# Editing a minibinder against a MarR family regulator

The surface this binder covers is mostly helical, with a stretch of loop at one side. Methionine, leucine and alanine side chains form a nonpolar patch, bordered by arginines, glutamates and glutamines. It belongs to a MarR family transcriptional regulator from Actinomycetota.

Target sequence: MGFLLSQLGAANAKRFAEILAPVGLEPRQFAVLRHLAQAEGRSQQALADSLRIPPSRMVALIDELEERALVERRLNPDDRRARALFVTEAGREVLGRAMSLGMAHEGALCSVLRPGEREQLLDMLQRVAGSQGLQPGVHPELATGEPPPHP

The binder is a 69-residue miniprotein whose second helix supplies most of the contacts, with help from the first.

Starting sequence: SVKEKIKRLMELYEALQEYFEELIEKAKDPKEKEELEKKAGLTDFKINMRLEQLQQEDWRERRERRERQ

Structure prediction before any mutation:
Amino acid sequence: MGFLLSQLGAANAKRFAEILAPVGLEPRQFAVLRHLAQAEGRSQQALADSLRIPPSRMVALIDELEERALVERRLNPDDRRARALFVTEAGREVLGRAMSLGMAHEGALCSVLRPGEREQLLDMLQRVAGSQGLQPGVHPELATGEPPPHP
Amino acid sequence: SVKEKIKRLMELYEALQEYFEELIEKAKDPKEKEELEKKAGLTDFKINMRLEQLQQEDWRERRERRERQ
């Protein structure tokens, strides 16, 4: 099983990057956009902590997204040490298209499964992931660009 | 239930995808087509964000039940 998980993880990461290319997003940019959209108004540090991305790398990712007008920083006059991050309307449009592409990919990936097996597989994967300390909706490889730690 | 909400939302999502796909295909004005594509993307965003929230809620509830046992 461990070898298959490694193969599937690598294949899925490569395929996901290919799927995102038409919307002009890299997987790390997608991960940041998606997480920010769930919790707008957070500081850059809070976002980095939630995604377990090193602060310097998060700065670069936010700068890239802001350069493309997908994210914006707003000053918080009550907390001059932190800026609040928001997804723009253009960011929501791009993210929505990216999420739909991801959903279509998952549907195709699971098309070999019988009815009900997709839900069972998801439940089993979630339990195993939880035992390893993985967070819901946070993918270490996609967020950091580093391969998962595995012998 | 959370699972029933997910199923209903998935049905709505599929119906809206077909609706926008048809409208975009029929649009002959490039500006109208672009506006329809933007609306489709924003609709996809709203629905997908809600689906992910429900899926995370379902996982959190399942994990909490296991920890109490």
């Amino acid at each position: 099983m461990g070898f298959l998980l490694s193969q599937l993880g690598a294949a899925n990461a490569k395929r996901f990057a290919e799927i995102l290319a038409p919307v002009g997003l890299e997987p790390r940019q997608f991960a940041v956009l998606r997480h920010l959209a769930q919790a707008e108004g957070r500081s850059q540090q809070a976002l980095a902590d939630s995604l377990r991305i090193p602060p310097s790398r998060m700065v670069a990712l936010i700068d890239e997204l802001e350069e493309r007008a997908l994210v914006e920083r707003r000053l918080n006059p009550d907390d001059r040490r932190a800026r609040a991050l928001f997804v723009t309307e253009a960011g929501r449009e791009v993210l929505g298209r990216a999420m739909s592409l991801g959903m279509a990919h998952e549907g195709a990936l699971c098309s070999v499964l019988r009815p009900g097996e997709r839900e069972q597989l998801l439940d089993m994967l979630q339990r195993v992931a939880g035992s390893q300390g993985l967070q819901p909706g946070v993918h270490p490889e996609l967020a950091t660009g580093e391969p998962p730690p595995h012998p | 239930s959370v699972k029933e909400k997910i199923k209903r939302l998935m049905e709505l999502y599929e119906a809206l995808q077909e609706y926008f796909e048809e409208l975009i295909e029929k649009a002959k004005d490039p500006k109208e087509k672009e506006e329809l594509e933007k609306k489709a993307g924003l609709t996809d965003f709203k629905i997908n964000m809600r689906l992910e929230q429900l899926q995370q809620e379902d996982w959190r509830e399942r994990r909490e039940r296991r920890e109490r046992q």

All structures and binding effects here are computed rather than measured, and may be mistaken. Each design is made from, and compared with, the incumbent: the best design so far, initially the starting sequence.

Design 1. N48S shortens an asparagine on the binder's second helix that rests against target M99. Predicted affinity is far lower. The variant cannot be placed reliably on the target, but serine may be too short to reach the methionine well.

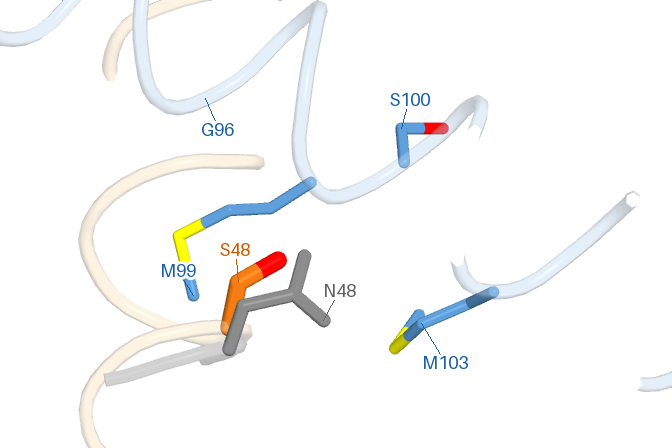
N48S, with the old side chain in gray, the new one in orange, and target G96, M99, S100 and M103 in blue. Only one of the repeated predictions is pictured each time, with dashes for its possible hydrogen bonds; the text counts only contacts that most of the models share.

Design 2. M49Q changes the next binder residue, a methionine lying against target A37, Q38 and M99. This design ranks far lower, and its contacts are uncertain. Glutamine is similar in length, so the likely problem is a polar amide where the surface favors a nonpolar chain.

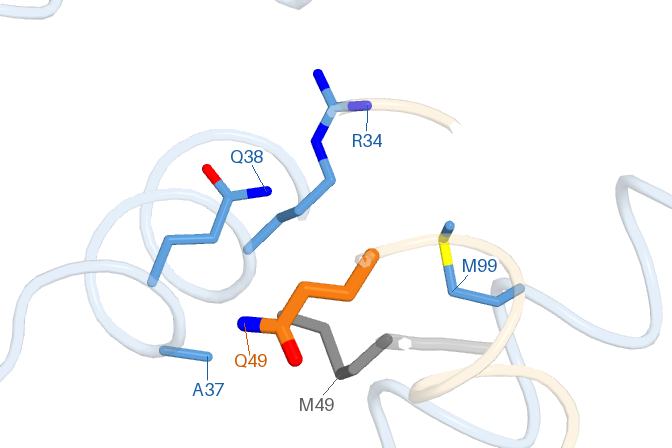
M49Q beside target R34, A37, Q38 and M99.

Design 3. L51I swaps a second-helix leucine that touches target M103 for its isomer. The result is a poorer predicted binder, with no dependable bound structure. Isoleucine branches closer to the backbone, which may suit both the helix and the contact less well.

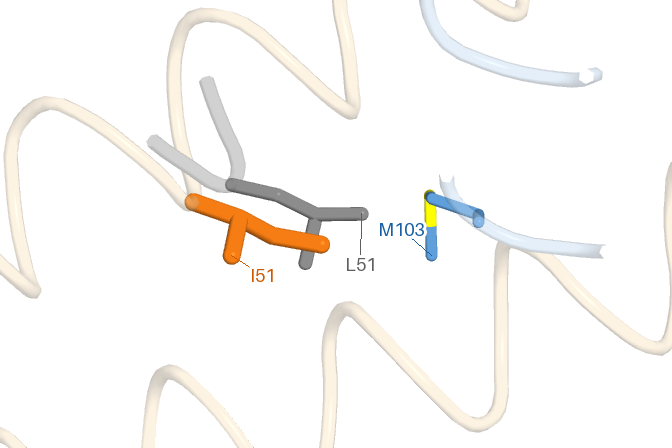
L51I next to target M103.

Design 4. R66K keeps the positive charge near the binder's C terminus, where arginine lies against target R127. It underperforms badly in silico, and its position on the target is unclear. Arginines can stack their flat guanidinium groups despite their like charges, and lysine may lack the shape for such a contact.

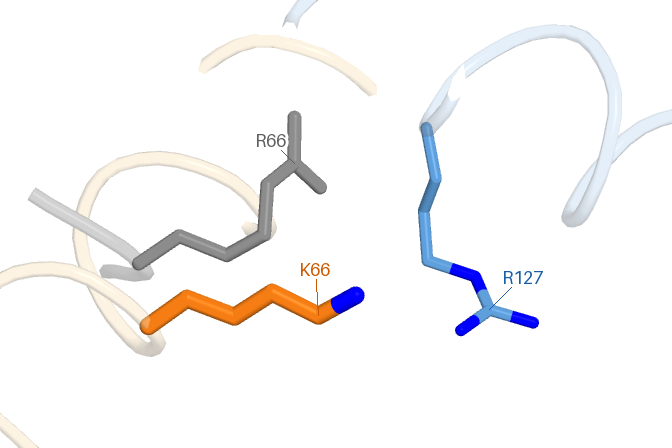
R66K alongside target R127.

Design 5. L42E puts an acid in place of a second-helix leucine that leans on target E89, R92 and E93. This is expected to be a much weaker binder. Its geometry is unresolved, though repulsion from the target's glutamates could outweigh any attraction to the arginine.

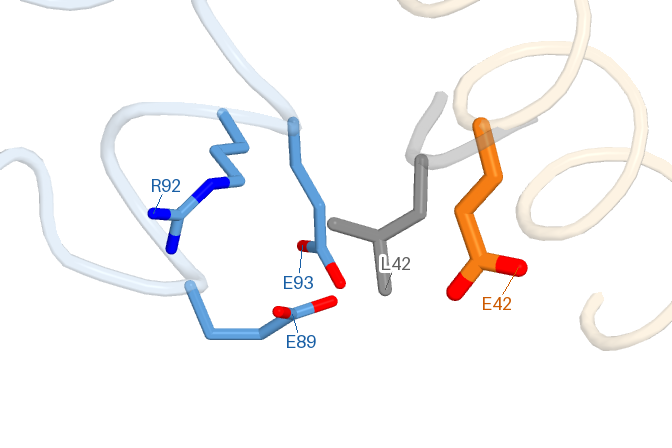
L42E among target E89, R92 and E93.

Design 6. Q17A trims a glutamine on the binder's first helix that only grazes target S100. The design ranks far below the incumbent and has no trustworthy placement. So light an original contact does not explain so large a loss.

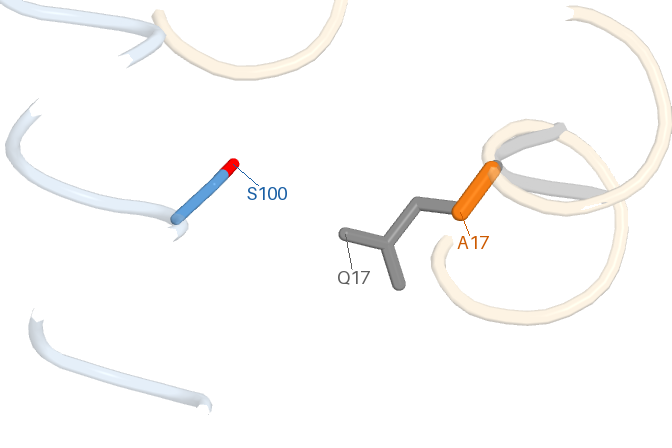
Q17A, overlaid on the incumbent's pose, near target S100.

Design 7. L42Y brings an aromatic ring to the site where leucine meets target E89, R92 and E93. Predicted affinity is much lower, and the new contacts cannot be assigned. Leucine probably fits against the carbon stems of these charged residues in a way that the larger, rigid ring cannot.

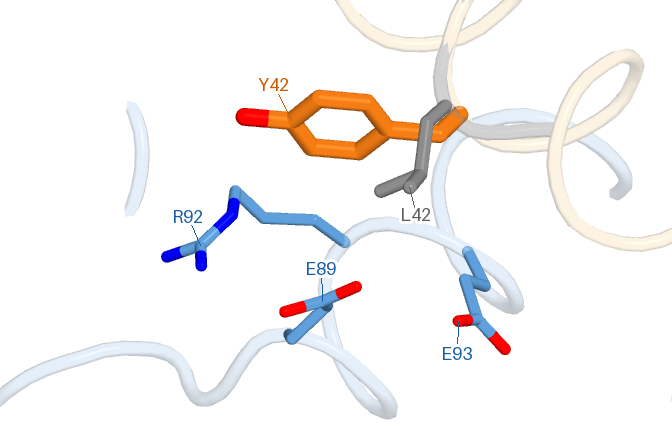
L42Y, overlaid on the incumbent's pose, with target E89, R92 and E93.

Design 8. G41Y adds a large side chain to the second helix, where glycine just brushes target R92, E93, G96 and R97. It is a far poorer predicted binder. No reliable complex emerges, but tyrosine plausibly needs more room than the gap between the helices allows.

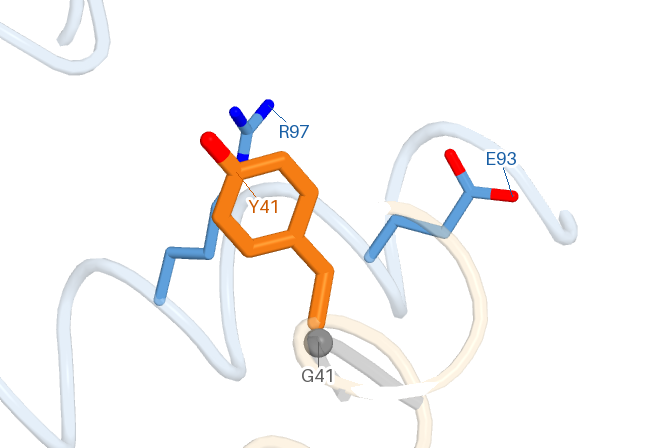
G41Y, superimposed on the incumbent's pose, with target E93 and R97.

Design 9. L42K places a positive charge where leucine contacts target E89, R92 and E93. It ranks much lower, with its binding mode in doubt. Since acid, base and aromatic ring all fare poorly, leucine's nonpolar shape seems to matter more than matching nearby charges.

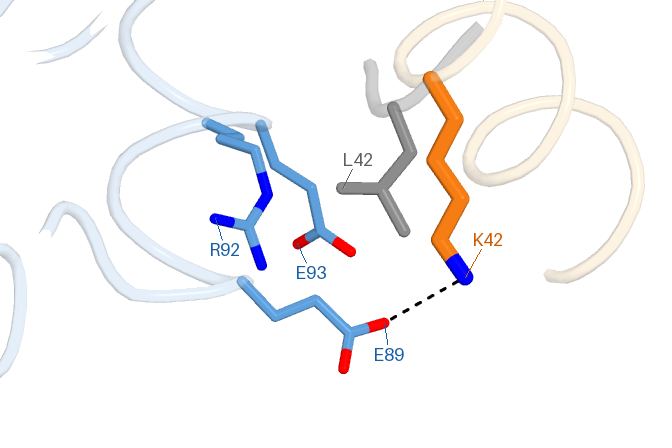
L42K facing target E89, R92 and E93.

Design 10. W59F shrinks an aromatic residue late in the second helix that sits against target Q126 and P136. The design underperforms in silico. Its contacts are uncertain, but phenylalanine may span the space between the target's helix and loop less fully than tryptophan.

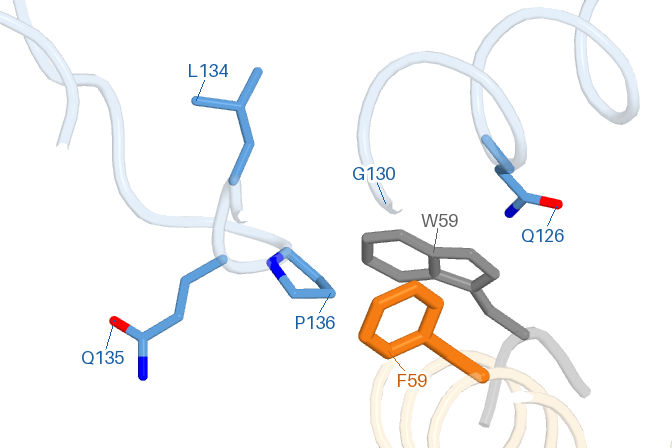
W59F with target Q126, G130, L134, Q135 and P136.

Design 11. E52D shortens a second-helix glutamate that forms a salt bridge with target R34 and a hydrogen bond to target Q38. Predicted affinity is lower, and the bound arrangement is unsettled. The charge is unchanged, which points to lost reach as a likely cause.

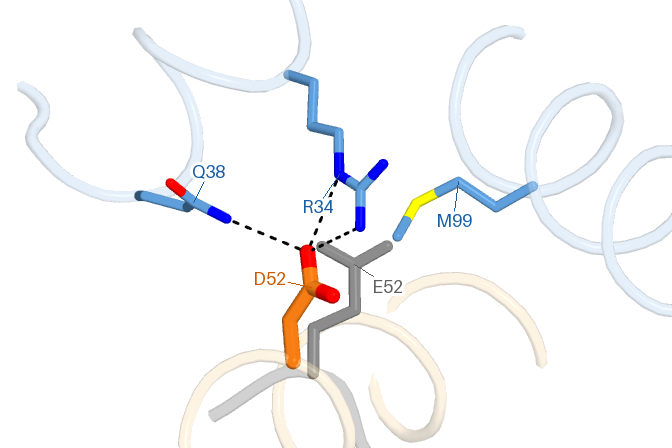
E52D near target R34, Q38 and M99.

Design 12. D44L makes a second-helix position nonpolar, replacing an aspartate that covers target G96 and hydrogen-bonds to target S100. The variant is expected to be a far weaker binder. It cannot be positioned with confidence, but this spot may favor aspartate's compact, charged group.

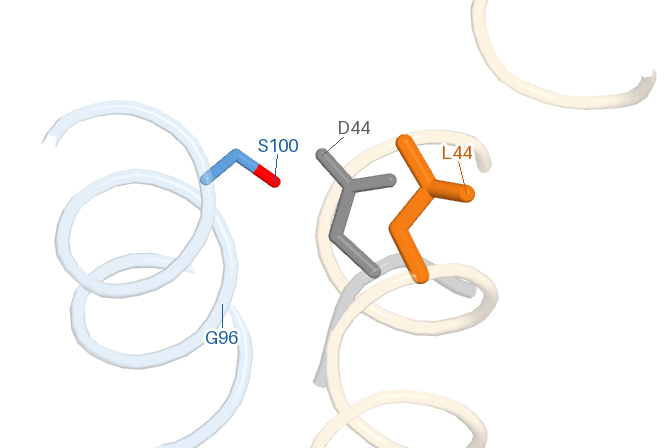
D44L, overlaid on the incumbent's pose, with target G96 and S100.

Design 13. F45L exchanges a second-helix ring, nestled against target A37, R92 and L95, for a smaller aliphatic side chain. It underperforms by a wide margin in silico. Although the new contacts are unknown, leucine probably leaves part of the ring's space unfilled.

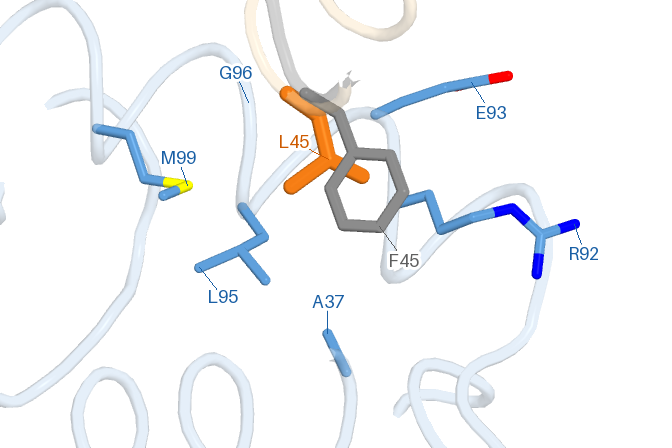
F45L, superimposed on the incumbent's pose, with target A37, R92, L95 and their neighbors.

Design 14. R66W sets a broad, uncharged ring where the binder's arginine meets target R127. The design ranks lower and yields no clear pose. The loss is smaller than with lysine, which suggests that a flat group replaces arginine better than charge alone does.

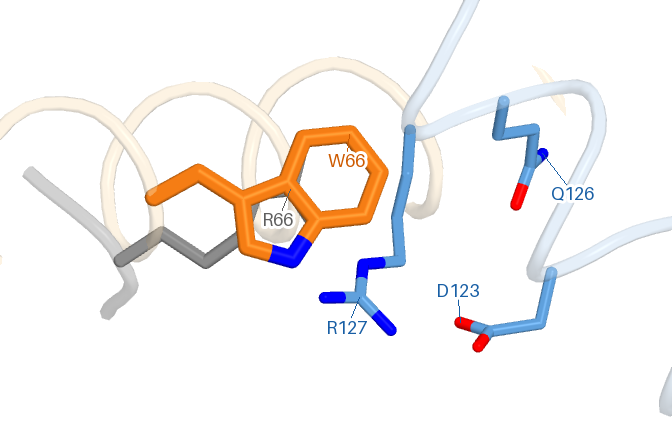
R66W beside target D123, Q126 and R127.

Design 15. M49K substitutes lysine for the methionine that touches target A37, Q38 and M99. This is a much poorer predicted binder, with no reliable placement. As with glutamine, the likely cost is pressing a water-loving tip against a largely nonpolar patch.

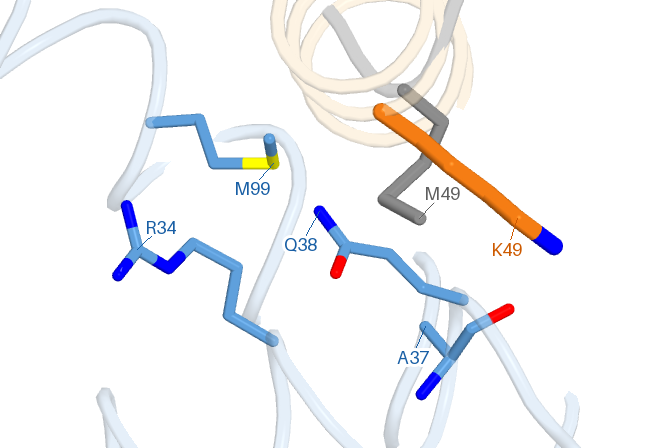
M49K, overlaid on the incumbent's pose, with target R34, A37, Q38 and M99.

Design 16. G41A adds a methyl group to the glycine that skims target R92, E93, G96 and R97. It outperforms the incumbent in silico and takes its place. Binder A41 now rests on target E93 and R97. Elsewhere, binder Q56 gains contact with target P136, and binder W59 with target A129. Binder Y13 and D44 lose their hydrogen bonds to target S100, although D44 now lies against that serine. Alanine probably fills a gap too small for tyrosine, and it also favors a helix more than glycine does.

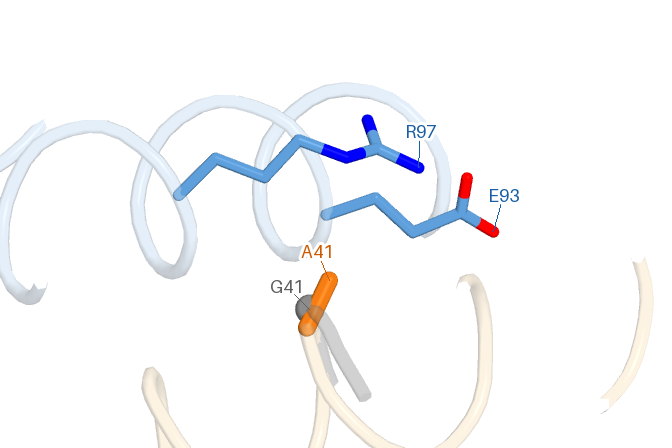
G41A next to target E93 and R97.

Design 17. N48L, made with G41A in place, swaps the asparagine against target M99 for a nonpolar residue of similar size. Predicted affinity is far higher, and this becomes the incumbent. Binder L48 reaches target M103 as well as M99. Binder Y13 regains its hydrogen bond to target S100, while binder D44 loses contact with that serine. Taken with the serine variant, this suggests that position 48 needs enough nonpolar bulk to cover the methionines.

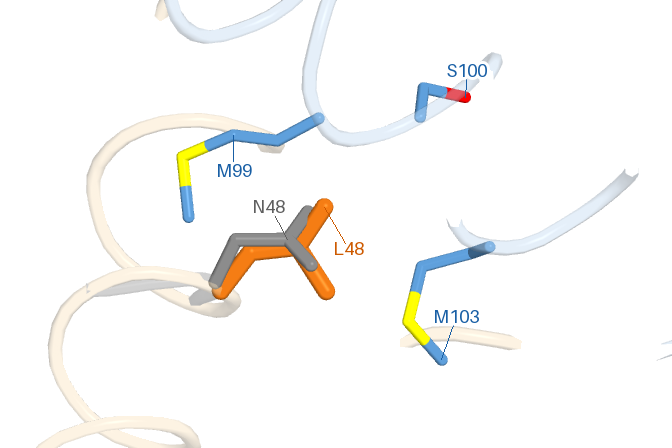
N48L with target M99, S100 and M103.

Design 18. R68Y, added to G41A/N48L, changes the binder's penultimate residue, which has no lasting contact with the target. The design ranks about the same, and the edit is not kept. Tyrosine finds no consistent partner either, though binder D44 again touches target S100. The position probably lies too far from the interface to matter much.

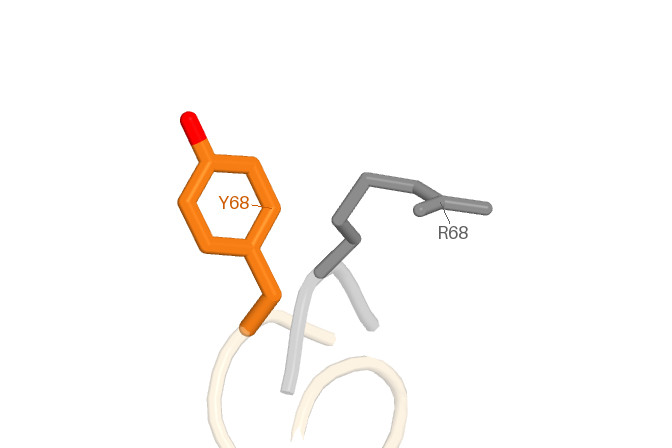
R68Y, with no target residue close enough to be drawn.

Design 19. D44T, also made on G41A/N48L, replaces the aspartate over target G96 with a neutral, branched residue. It is expected to be a weaker binder, so the incumbent stays. Binder T44 touches target G96 and S100, but binder A41 loses contact with target R97. Leucine also fared poorly here, so aspartate's charge or shape may be what counts. Its hydrogen bond to target S100 cannot explain this loss, because the incumbent already lacks it.

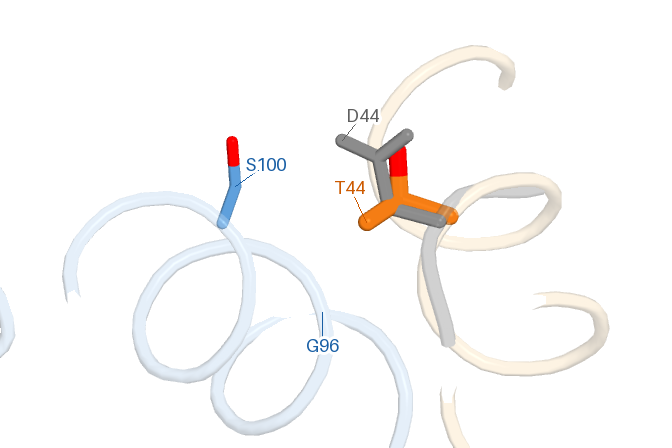
D44T beside target G96 and S100.

The best design overall is design 17, carrying G41A/N48L. It ranks far higher than the starting sequence, and its interface is predicted with confidence.

Final sequence: SVKEKIKRLMELYEALQEYFEELIEKAKDPKEKEELEKKAALTDFKILMRLEQLQQEDWRERRERRERQ

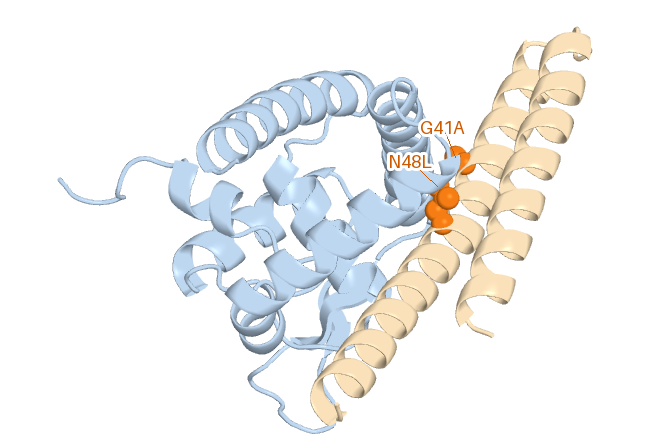
The final complex, with the target in pale blue, the binder in pale orange and the G41A/N48L side chains as orange spheres.

For this target, the predictions favor a helix that lays well-fitted nonpolar side chains across target A37, L95, M99 and M103. On the binder, that means an aromatic ring at 45, leucine at 48 and methionine at 49, supported by M10 and Y13 from the first helix. Leucine is also preferred at 42, against the target's charged rim, and over isoleucine at 51. At binder position 41, alanine does better than either glycine or bulky tyrosine.

Around that core, the predictions favor particular shapes and reach. Binder E52 pairs with target R34, and binder R62, never edited here, with target D123. Binder Y13 and Q17 hydrogen-bond to target S100 in the final model. Aspartate suits binder position 44 over target G96, tryptophan suits 59 against target Q126 and the loop at P136, and arginine suits 66 beside target R127. The changes to avoid, on these predictions, are polar or charged groups at 42 and 49, a large ring at 41, and shorter side chains at 17, 45, 48, 52 and 59. Even swaps that look conservative, such as R66K and E52D, lower predicted affinity.